Designing an antibody Fv against acyl carrier protein

The target was a gammaproteobacterial acyl carrier protein, one of a family that shuttles growing acyl chains between enzymes. The site comprised its N-terminal segment and a neighbouring, largely helical surface.

Target sequence: MSTVNVSQILEAIENANLVADVTALDLDKPLRDQGIDSLDFSGVLFNVEEAFGIEIPDDDIDGIQTINQIVTYVNAKV

Starting Fv: VH: QVQLVQSGAEVRKPGASVTVSCKTSGYTFTNSLIVWVRQAPGQGLEWMGVIIAPVGKAYFAQKFKGRVTLTRDTSTSTVFMELSSLRSDDTAIYYCARDGFVEVDDDYFLKIIFWGQGTLVTVSS VL: DIVMTQSPLSLPVTPGEAASISCRSSQSLLDSNGYNYLDWYLQKPGQSPQLLIYLASNRLTGVPHRFSGSGSGTEFTLKISRVEAEDVGVYYCMQDLKPITFGQGTKVEIK

In silico complex, binder last:
Amino acid sequence: MSTVNVSQILEAIENANLVADVTALDLDKPLRDQGIDSLDFSGVLFNVEEAFGIEIPDDDIDGIQTINQIVTYVNAKV
Amino acid sequence: QVQLVQSGAEVRKPGASVTVSCKTSGYTFTNSLIVWVRQAPGQGLEWMGVIIAPVGKAYFAQKFKGRVTLTRDTSTSTVFMELSSLRSDDTAIYYCARDGFVEVDDDYFLKIIFWGQGTLVTVSS
Amino acid sequence: DIVMTQSPLSLPVTPGEAASISCRSSQSLLDSNGYNYLDWYLQKPGQSPQLLIYLASNRLTGVPHRFSGSGSGTEFTLKISRVEAEDVGVYYCMQDLKPITFGQGTKVEIK
């Protein structure tokens, strides 16, 4: 279940060009509480979908608010 | 500090269903992948499926699709595995296990590290 | 499914002797990120499995240095340089590049 590492997730977030320094983000704090508004958050999730070839249904979004949750989610899907 | 504590042994007849619970502690439940693995007497390990705790979505080995249901209760940090239409060859120890981070080359990966104690399910006529 | 084949299935050893366990996969476990998604577990008698080696060659914290893993692609080896009594149990290779599959297990026991 571990085909995607944390660095690949951070790279996908960084490539959205919505965060100045991905290494300063708290891995367990919701991204929206760390200066990433709702529109930017949607952009982050879109980049994650594209980078890993997955689809994130709207129903799943409430459970993928932090970097660690994104890592967990992506690793279960790929 | 991470602990997974499973419910006790079960005895069932063929055709019945069984549910095994797995209560977690010592880590944030909503960051967890919980896998289920079984082991028939004298046999090897067999992966059954995984549940994404924060979402509640599950994926299963092809062999178990249609017979296994994985659910969770975030308020009690507990995962439930239900196996239906039991057969005698479903007699096994059932394990829950969860991920943790491991490090290599200044990066982190999720690996299954923490295991419950196992639950014996016996199916006999 | 990726088939994992271990050999030998039974490995009696004398304490202090080296042991070597092979694992072969039906598909390459080497991902484009350069890592081999092959892990080794030990199940001691009466216990739950425990992770020893991840990504082919990395020891989990607390695992004695006498355990080493090697290999790439489809062929992997776990070595125990000096078997101790506490190393008795069944060793499993496992891949998680695709949905998880385990090898059949190798039972290591003292003769």
């Amino acid at each position: 279940m571990s085909t995607v590492n944390v660095s690949q997730i951070l790279e996908a977030i960084e490539n959205a060009n919505l965060v100045a320094d991905v290494t300063a983000l708290d891995l367990d704090k919701p991204l929206r509480d760390q200066g990433i508004d709702s529109l930017d958050f949607s952009g982050v999730l879109f980049n994650v979908e594209e980078a890993f070839g997955i689809e994130i249904p709207d129903d799943d979004i409430d459970g993928i608010q932090t970097i660690n949750q994104i890592v967990t989610y992506v690793n279960a899907k790929v | 500090q991470v602990q997974l504590v499973q419910s006790g042994a079960e005895v069932r007849k063929p055709g019945a269903s069984v549910t095994v619970s797995c209560k977690t502690s010592g880590y944030t439940f909503t960051n967890s992948l919980i896998v289920w693995v079984r082991q028939a007497p004298g046999q090897g390990l067999e992966w059954m499926g995984v549940i994404i705790a924060p979402v509640g979505k599950a994926y299963f080995a092809q062999k178990f699709k249609g017979r296994v249901t994985l659910t969770r209760d975030t308020s009690t940090s507990t995962v439930f595995m239900e196996l239906s239409s039991l057969r005698s060859d479903d007699t096994a120890i059932y394990y829950c296990a969860r991920d943790g981070f491991v490090e290599v080359d200044d990066d982190y990966f999720l690996k299954i590290i923490f295991w419950g104690q196992g639950t014996l399910v016996t199916v006999s006529s | 499914d990726i088939v994992m084949t271990q050999s030998p299935l039974s490995l009696p050893v004398t304490p202090g002797e080296a042991a070597s366990i092979s694992c072969r996969s039906s598909q390459s476990l080497l991902d484009s990120n350069g890592y081999n998604y092959l892990d080794w577990y030990l199940q001691k008698p009466g216990q739950s499995p425990q992770l020893l080696i991840y990504l082919a060659s990395n020891r989990l914290t607390g695992v004695p240095h006498r355990f080493s893993g090697s290999g790439s692609g489809t062929e992997f080896t776990l070595k125990i340089s000096r078997v101790e009594a506490e190393d008795v149990g069944v060793y499993y290779c496992m891949q998680d590049l695709k949905p998880i599959t385990f090898g059949q297990g190798t039972k290591v026991e003292i003769k």

All structures and binding outcomes here were predictions, with no experimental measurements behind them. Binder residues carry H: for the heavy chain or L: for the light, and target residues have no prefix. Numbering is sequential along each chain and follows no antibody scheme.

At the start, CDR-H1 and CDR-H2 lay against D28 and the stretch from D60 to K77. CDR-H3 spanned the N-terminal segment and the helix bearing N68, while the light chain met M1, S2 and T3. Each variant was compared with the parent, the best design so far, and replaced it only when predicted to be better.

1. For the binder carrying L:D31G + L:Y37F, predicted association was strongly favored over the parent. In CDR-L1, L:D31 had only grazed T3, and glycine made no lasting contact. L:F37 still rested on T3 but lacked the tyrosine's S2 contact and its hydrogen bond to the T3 backbone, which L:N33 now supplied. Shedding polar groups may have made this patch easier to bury, though neither mutation was tested alone. Both were kept.

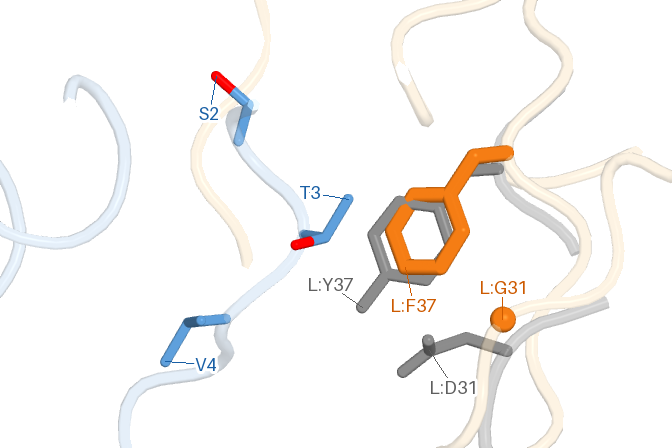
L:D31G + L:Y37F near S2, T3 and V4, with old side chains gray, new ones orange and target residues blue. The close-ups each come from a single predicted structure, whose polar contacts are dashed; the description keeps to bonds found in a majority of the models.

2. Following H:I52F + L:L97M, the binder was predicted to bind far more weakly. H:I52 in CDR-H2 had sat against Y73 and A76, and L:L97 in CDR-L3 had shared a backbone hydrogen bond with M1. The variant could not be placed reliably, so crowding by the phenyl ring remained only a guess.

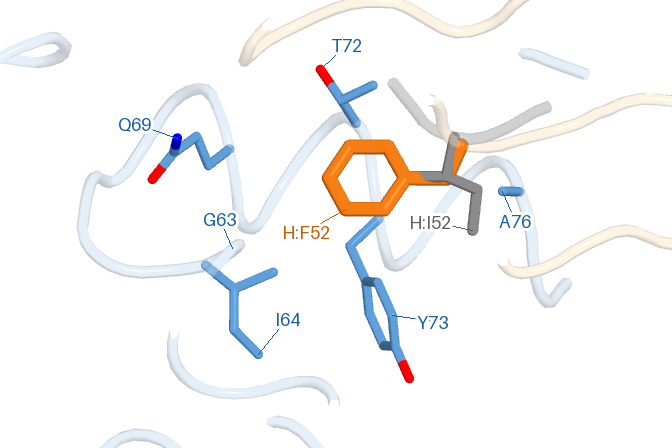
H:I52F near T72, Y73 and A76.

3. For H:N31Y, the computed result was a large loss in binding. The tyrosine kept this CDR-H1 position's hydrogen bonds to D28 and T72 and added packing against D28, N68 and Q69. However, H:P54 left T72 and H:F109 left T3, suggesting that the ring was accommodated at a cost elsewhere.

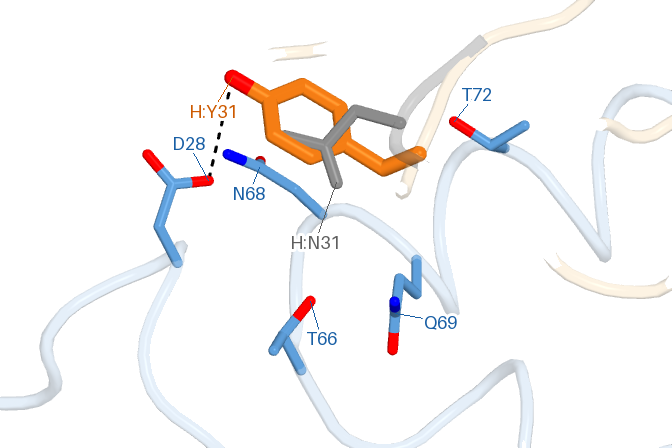
H:N31Y near D28, N68, Q69 and T72.

4. Against the target, H:F101Y was predicted to perform better than the parent. This CDR-H3 ring stayed against V6, N68 and V71 and gained a hydrogen bond to N68, although H:F109 lost touch with T3. The hydroxyl probably helped by reaching a polar partner while preserving the nonpolar fit. This variant became the parent.

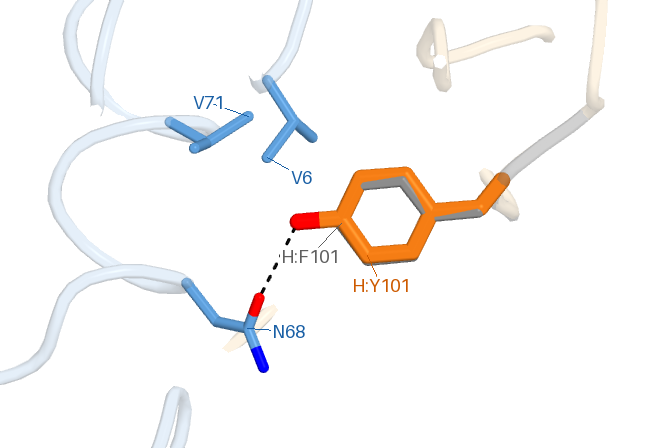
H:F101Y near V6, N68 and V71.

5. With H:L110F, modelled association was strongly disfavored relative to the parent. The CDR-H3 leucine had nestled against V71 and N75, and no dependable complex emerged with phenylalanine. A larger, rigid ring may not have fitted against that helix.

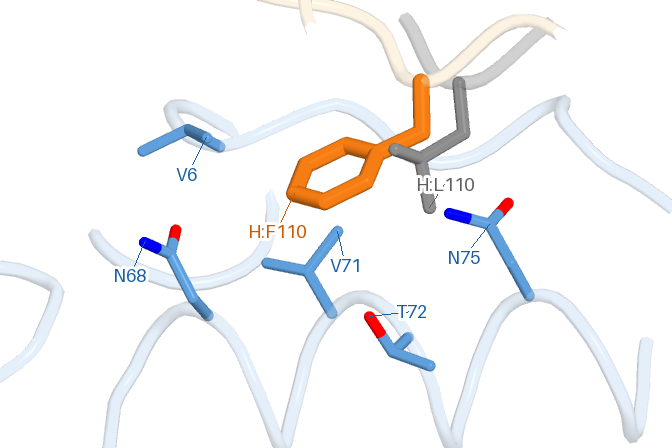
H:L110F near V71, T72 and N75.

6. Following H:F109Y, the binder was predicted to bind more strongly. The CDR-H3 phenylalanine had touched N5, whereas tyrosine lay along T3, V4 and N5 and hydrogen-bonded to N5. This broader hold on a polar loop apparently outweighed the loss of hydrogen bonds from H:D107 to N5 and from L:N33 to T3. The mutation was carried forward.

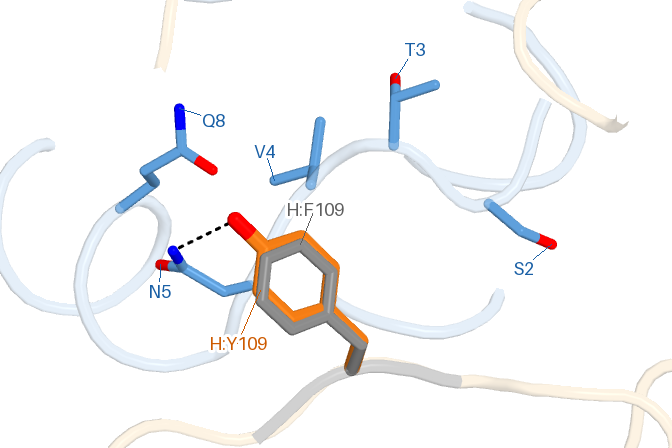
H:F109Y near T3, V4 and N5.

7. For L:N33F, the computed result was parity with the parent. The CDR-L1 asparagine had skimmed T3, N5 and Q8, and phenylalanine settled against Q8. Laying a ring on that polar side chain seemed to add little, and the parent was retained.

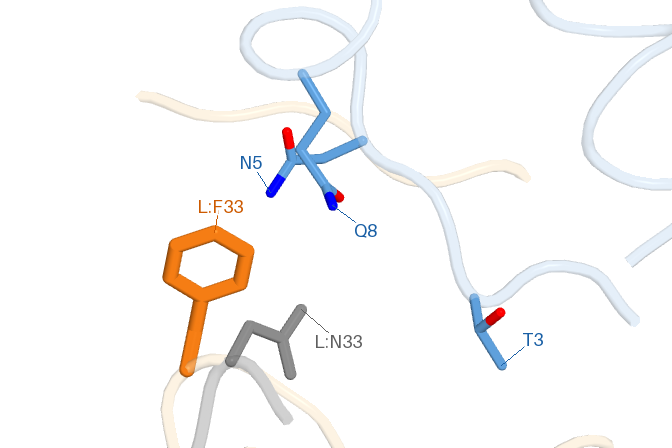
L:N33F near T3, N5 and Q8.

8. The H:V50Y + H:D107L variant was predicted to perform worse than the parent. In CDR-H2, H:Y50 kept the M1 contact and reached A76, bonding to its backbone. In CDR-H3, H:L107 stayed against N5 but lost the hydrogen bond to S7. Among other shifts, H:L33 left T72 and A76, and H:L110 traded N75 for T72. Either mutation could have been responsible.

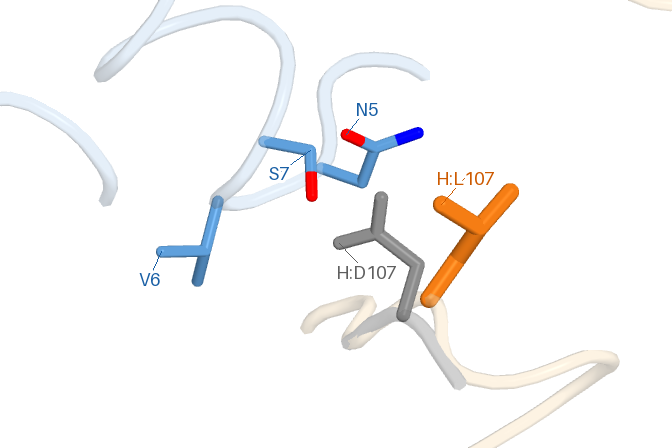
H:D107L near N5, V6 and S7.

9. For the binder carrying H:N31A, predicted association was disfavored relative to the parent. Alanine touched N68, and its backbone still bonded to T72, but the hydrogen bond to D28 disappeared. Since tyrosine had kept that bond and also fared poorly, the position seemed to prefer a side chain both compact and polar.

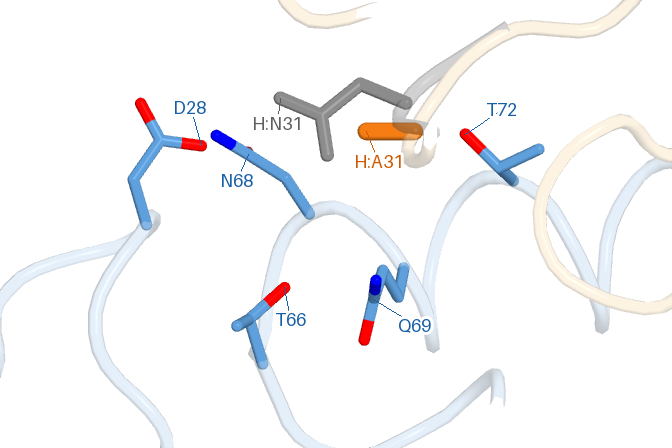
H:N31A near D28, N68 and T72.

10. After L:F37M, predicted binding was much weaker. Methionine touched S2 as well as T3, and hydrogen bonds appeared elsewhere to S2, T3 and N5, while L:L97 lost its backbone bond to M1. These contacts did not readily explain so large a drop, though a flexible chain may have supported the loop less well than a ring.

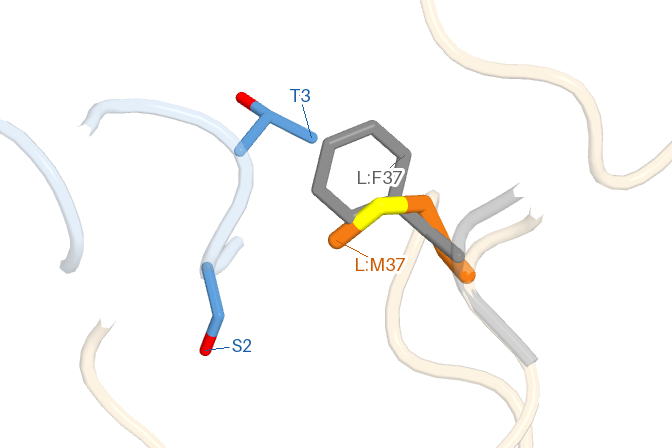
L:F37M near S2 and T3.

11. For H:I52Y, the modelled result was a large loss in binding. Tyrosine kept Y73, gave up A76, reached I64 and T72, and hydrogen-bonded to the backbones of G63 and Q69. Meanwhile H:N31 lost its bonds to D28 and T72. An aromatic ring here probably displaced neighbouring contacts, a reading consistent with the earlier variant containing H:I52F.

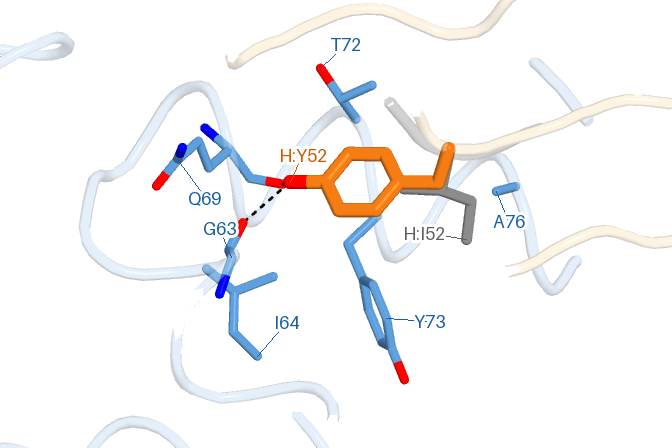
H:I52Y near G63, I64, Q69, T72 and Y73.

12. Against the target, H:Y109R was predicted to perform far worse than the parent. Tyrosine had covered T3, V4 and N5, but the arginine variant yielded no trustworthy arrangement. Although arginine can donate hydrogen bonds, its charged, flexible chain was presumably a poor substitute for the ring.

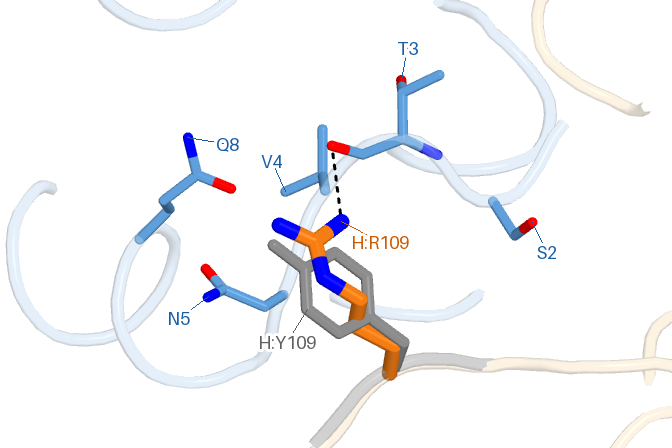
H:Y109R near T3, V4 and N5.

13. With H:D107A, computed association was heavily disfavored relative to the parent. Alanine still touched N5 but could not supply the hydrogen bond to S7, and H:L33 slipped off A76. This single mutation suggested that the carboxylate mattered as a hydrogen-bond acceptor.

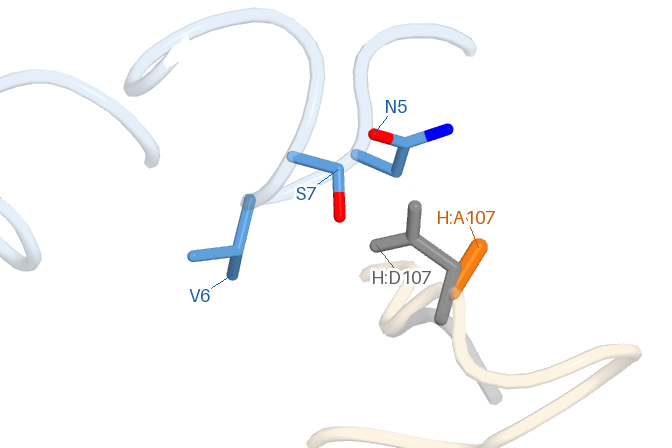
H:D107A near N5, V6 and S7.

14. Following H:L33I + H:Y101P, the binder was expected to bind far more weakly. H:L33 in CDR-H1 had rested on T72 and A76, and H:Y101 on V6, N68 and V71. No reliable model showed the new contacts. Proline removed the ring and may have distorted CDR-H3, but its effect could not be separated from that of isoleucine.

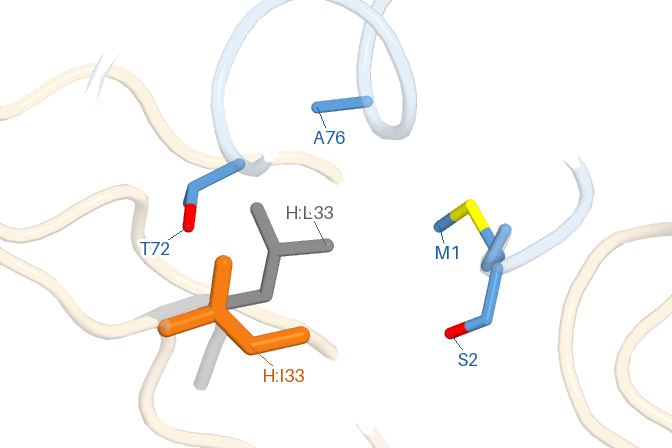
H:L33I near T72 and A76.

15. For H:Y108N, the predicted result was a loss relative to the parent. Like tyrosine, asparagine at this CDR-H3 position touched V6 and paired with it backbone to backbone, but H:D107 switched its hydrogen bond from S7 to N5. That shift, or poorer cover for the nonpolar valine, may have been the cost.

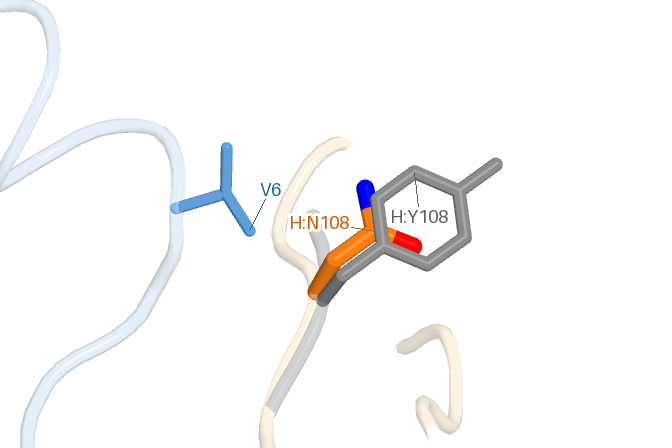
H:Y108N near V6.

16. The H:Y109H variant was computed to perform far worse than the parent. Histidine still touched N5 but no longer bonded to it or reached T3 and V4, and L:L97 lost its bond to M1. H:D107 regained a bond to N5, which apparently did not make up for the smaller ring's shorter reach.

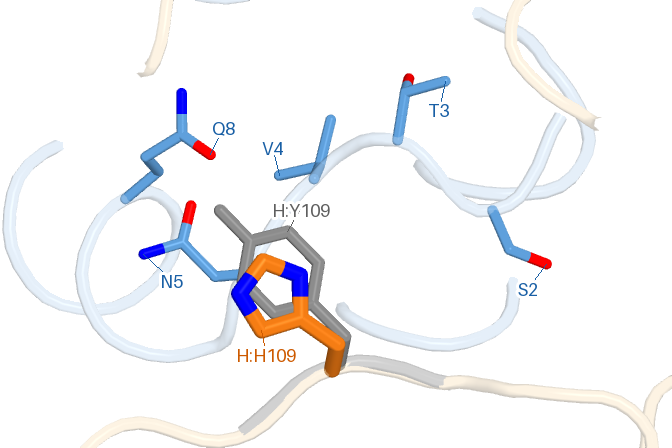
H:Y109H near T3, V4 and N5.

17. For the binder carrying H:D107F, predicted association was strongly disfavored relative to the parent. Phenylalanine lay against N5 and S7 without the aspartate's hydrogen bond. Leucine and alanine had lacked that bond too, suggesting that nonpolar contact could not replace it.

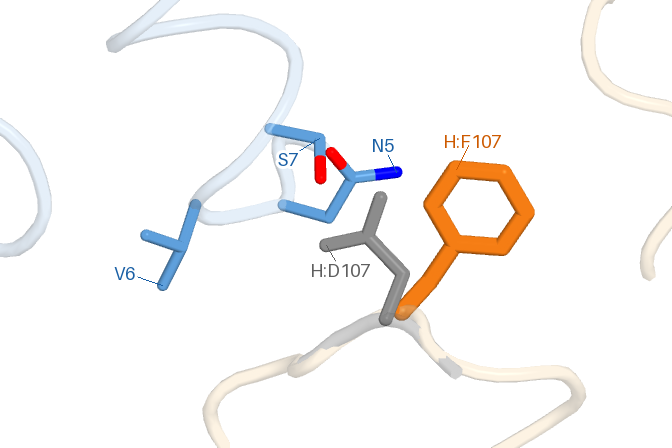
H:D107F near N5, V6 and S7.

18. Following H:Y101N + L:D96P, predicted binding was far weaker. H:N101 made no persistent contact where tyrosine had engaged V6, N68 and V71. In CDR-L3, L:P96 merely brushed M1, and the backbone bonds to M1 from this position and L:L97 were gone. Both the missing ring and proline's constrained backbone may have contributed.

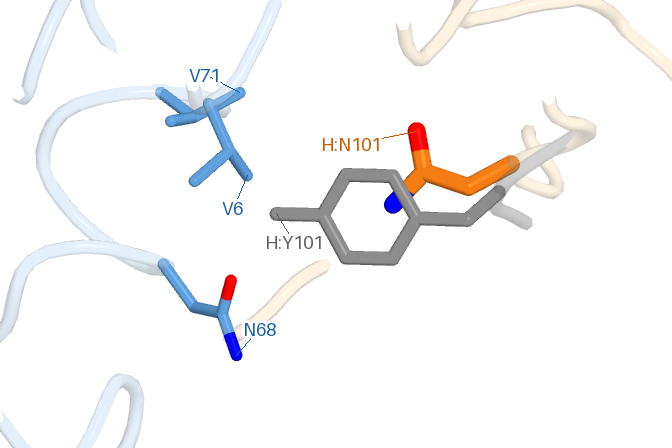
H:Y101N near V6, N68 and V71.

The best design was variant 6, carrying L:D31G + L:Y37F + H:F101Y + H:F109Y. It was predicted to bind far better than the starting Fv, and its interface was modelled with confidence.

Final Fv: VH: QVQLVQSGAEVRKPGASVTVSCKTSGYTFTNSLIVWVRQAPGQGLEWMGVIIAPVGKAYFAQKFKGRVTLTRDTSTSTVFMELSSLRSDDTAIYYCARDGYVEVDDDYYLKIIFWGQGTLVTVSS VL: DIVMTQSPLSLPVTPGEAASISCRSSQSLLGSNGYNFLDWYLQKPGQSPQLLIYLASNRLTGVPHRFSGSGSGTEFTLKISRVEAEDVGVYYCMQDLKPITFGQGTKVEIK

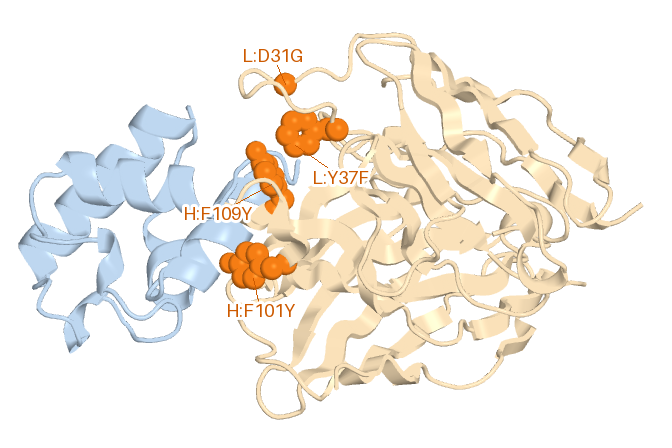
The final complex, with the target pale blue, the binder pale orange and side chains that differ from the start as orange spheres.

Against this target, the predictions favored an interface built around CDR-H3, with tyrosines that combined packing and hydrogen bonding: H:Y101 against V6, N68 and V71, and H:Y109 along T3 to N5. They also favored aspartate at H:107 for S7, tyrosine at H:108 over V6, and leucine at H:110 against V71 and N75. Beyond that loop, they preferred the compact, polar H:N31 facing D28 and the aliphatic H:I52 against Y73 and A76. The light chain did best with L:G31 and L:F37 together, while the CDR-L3 backbone held M1.

The predictions argued against aromatic bulk at H:31, H:52 and H:110, nonpolar residues at H:107, and replacing the contacting rings with smaller or more flexible side chains. Prolines in the third CDRs also fared poorly, though they were tried only alongside other mutations. Extra contacts alone were an unreliable guide, whereas adding a hydroxyl to an already seated CDR-H3 ring, within reach of a target asparagine, improved predicted binding.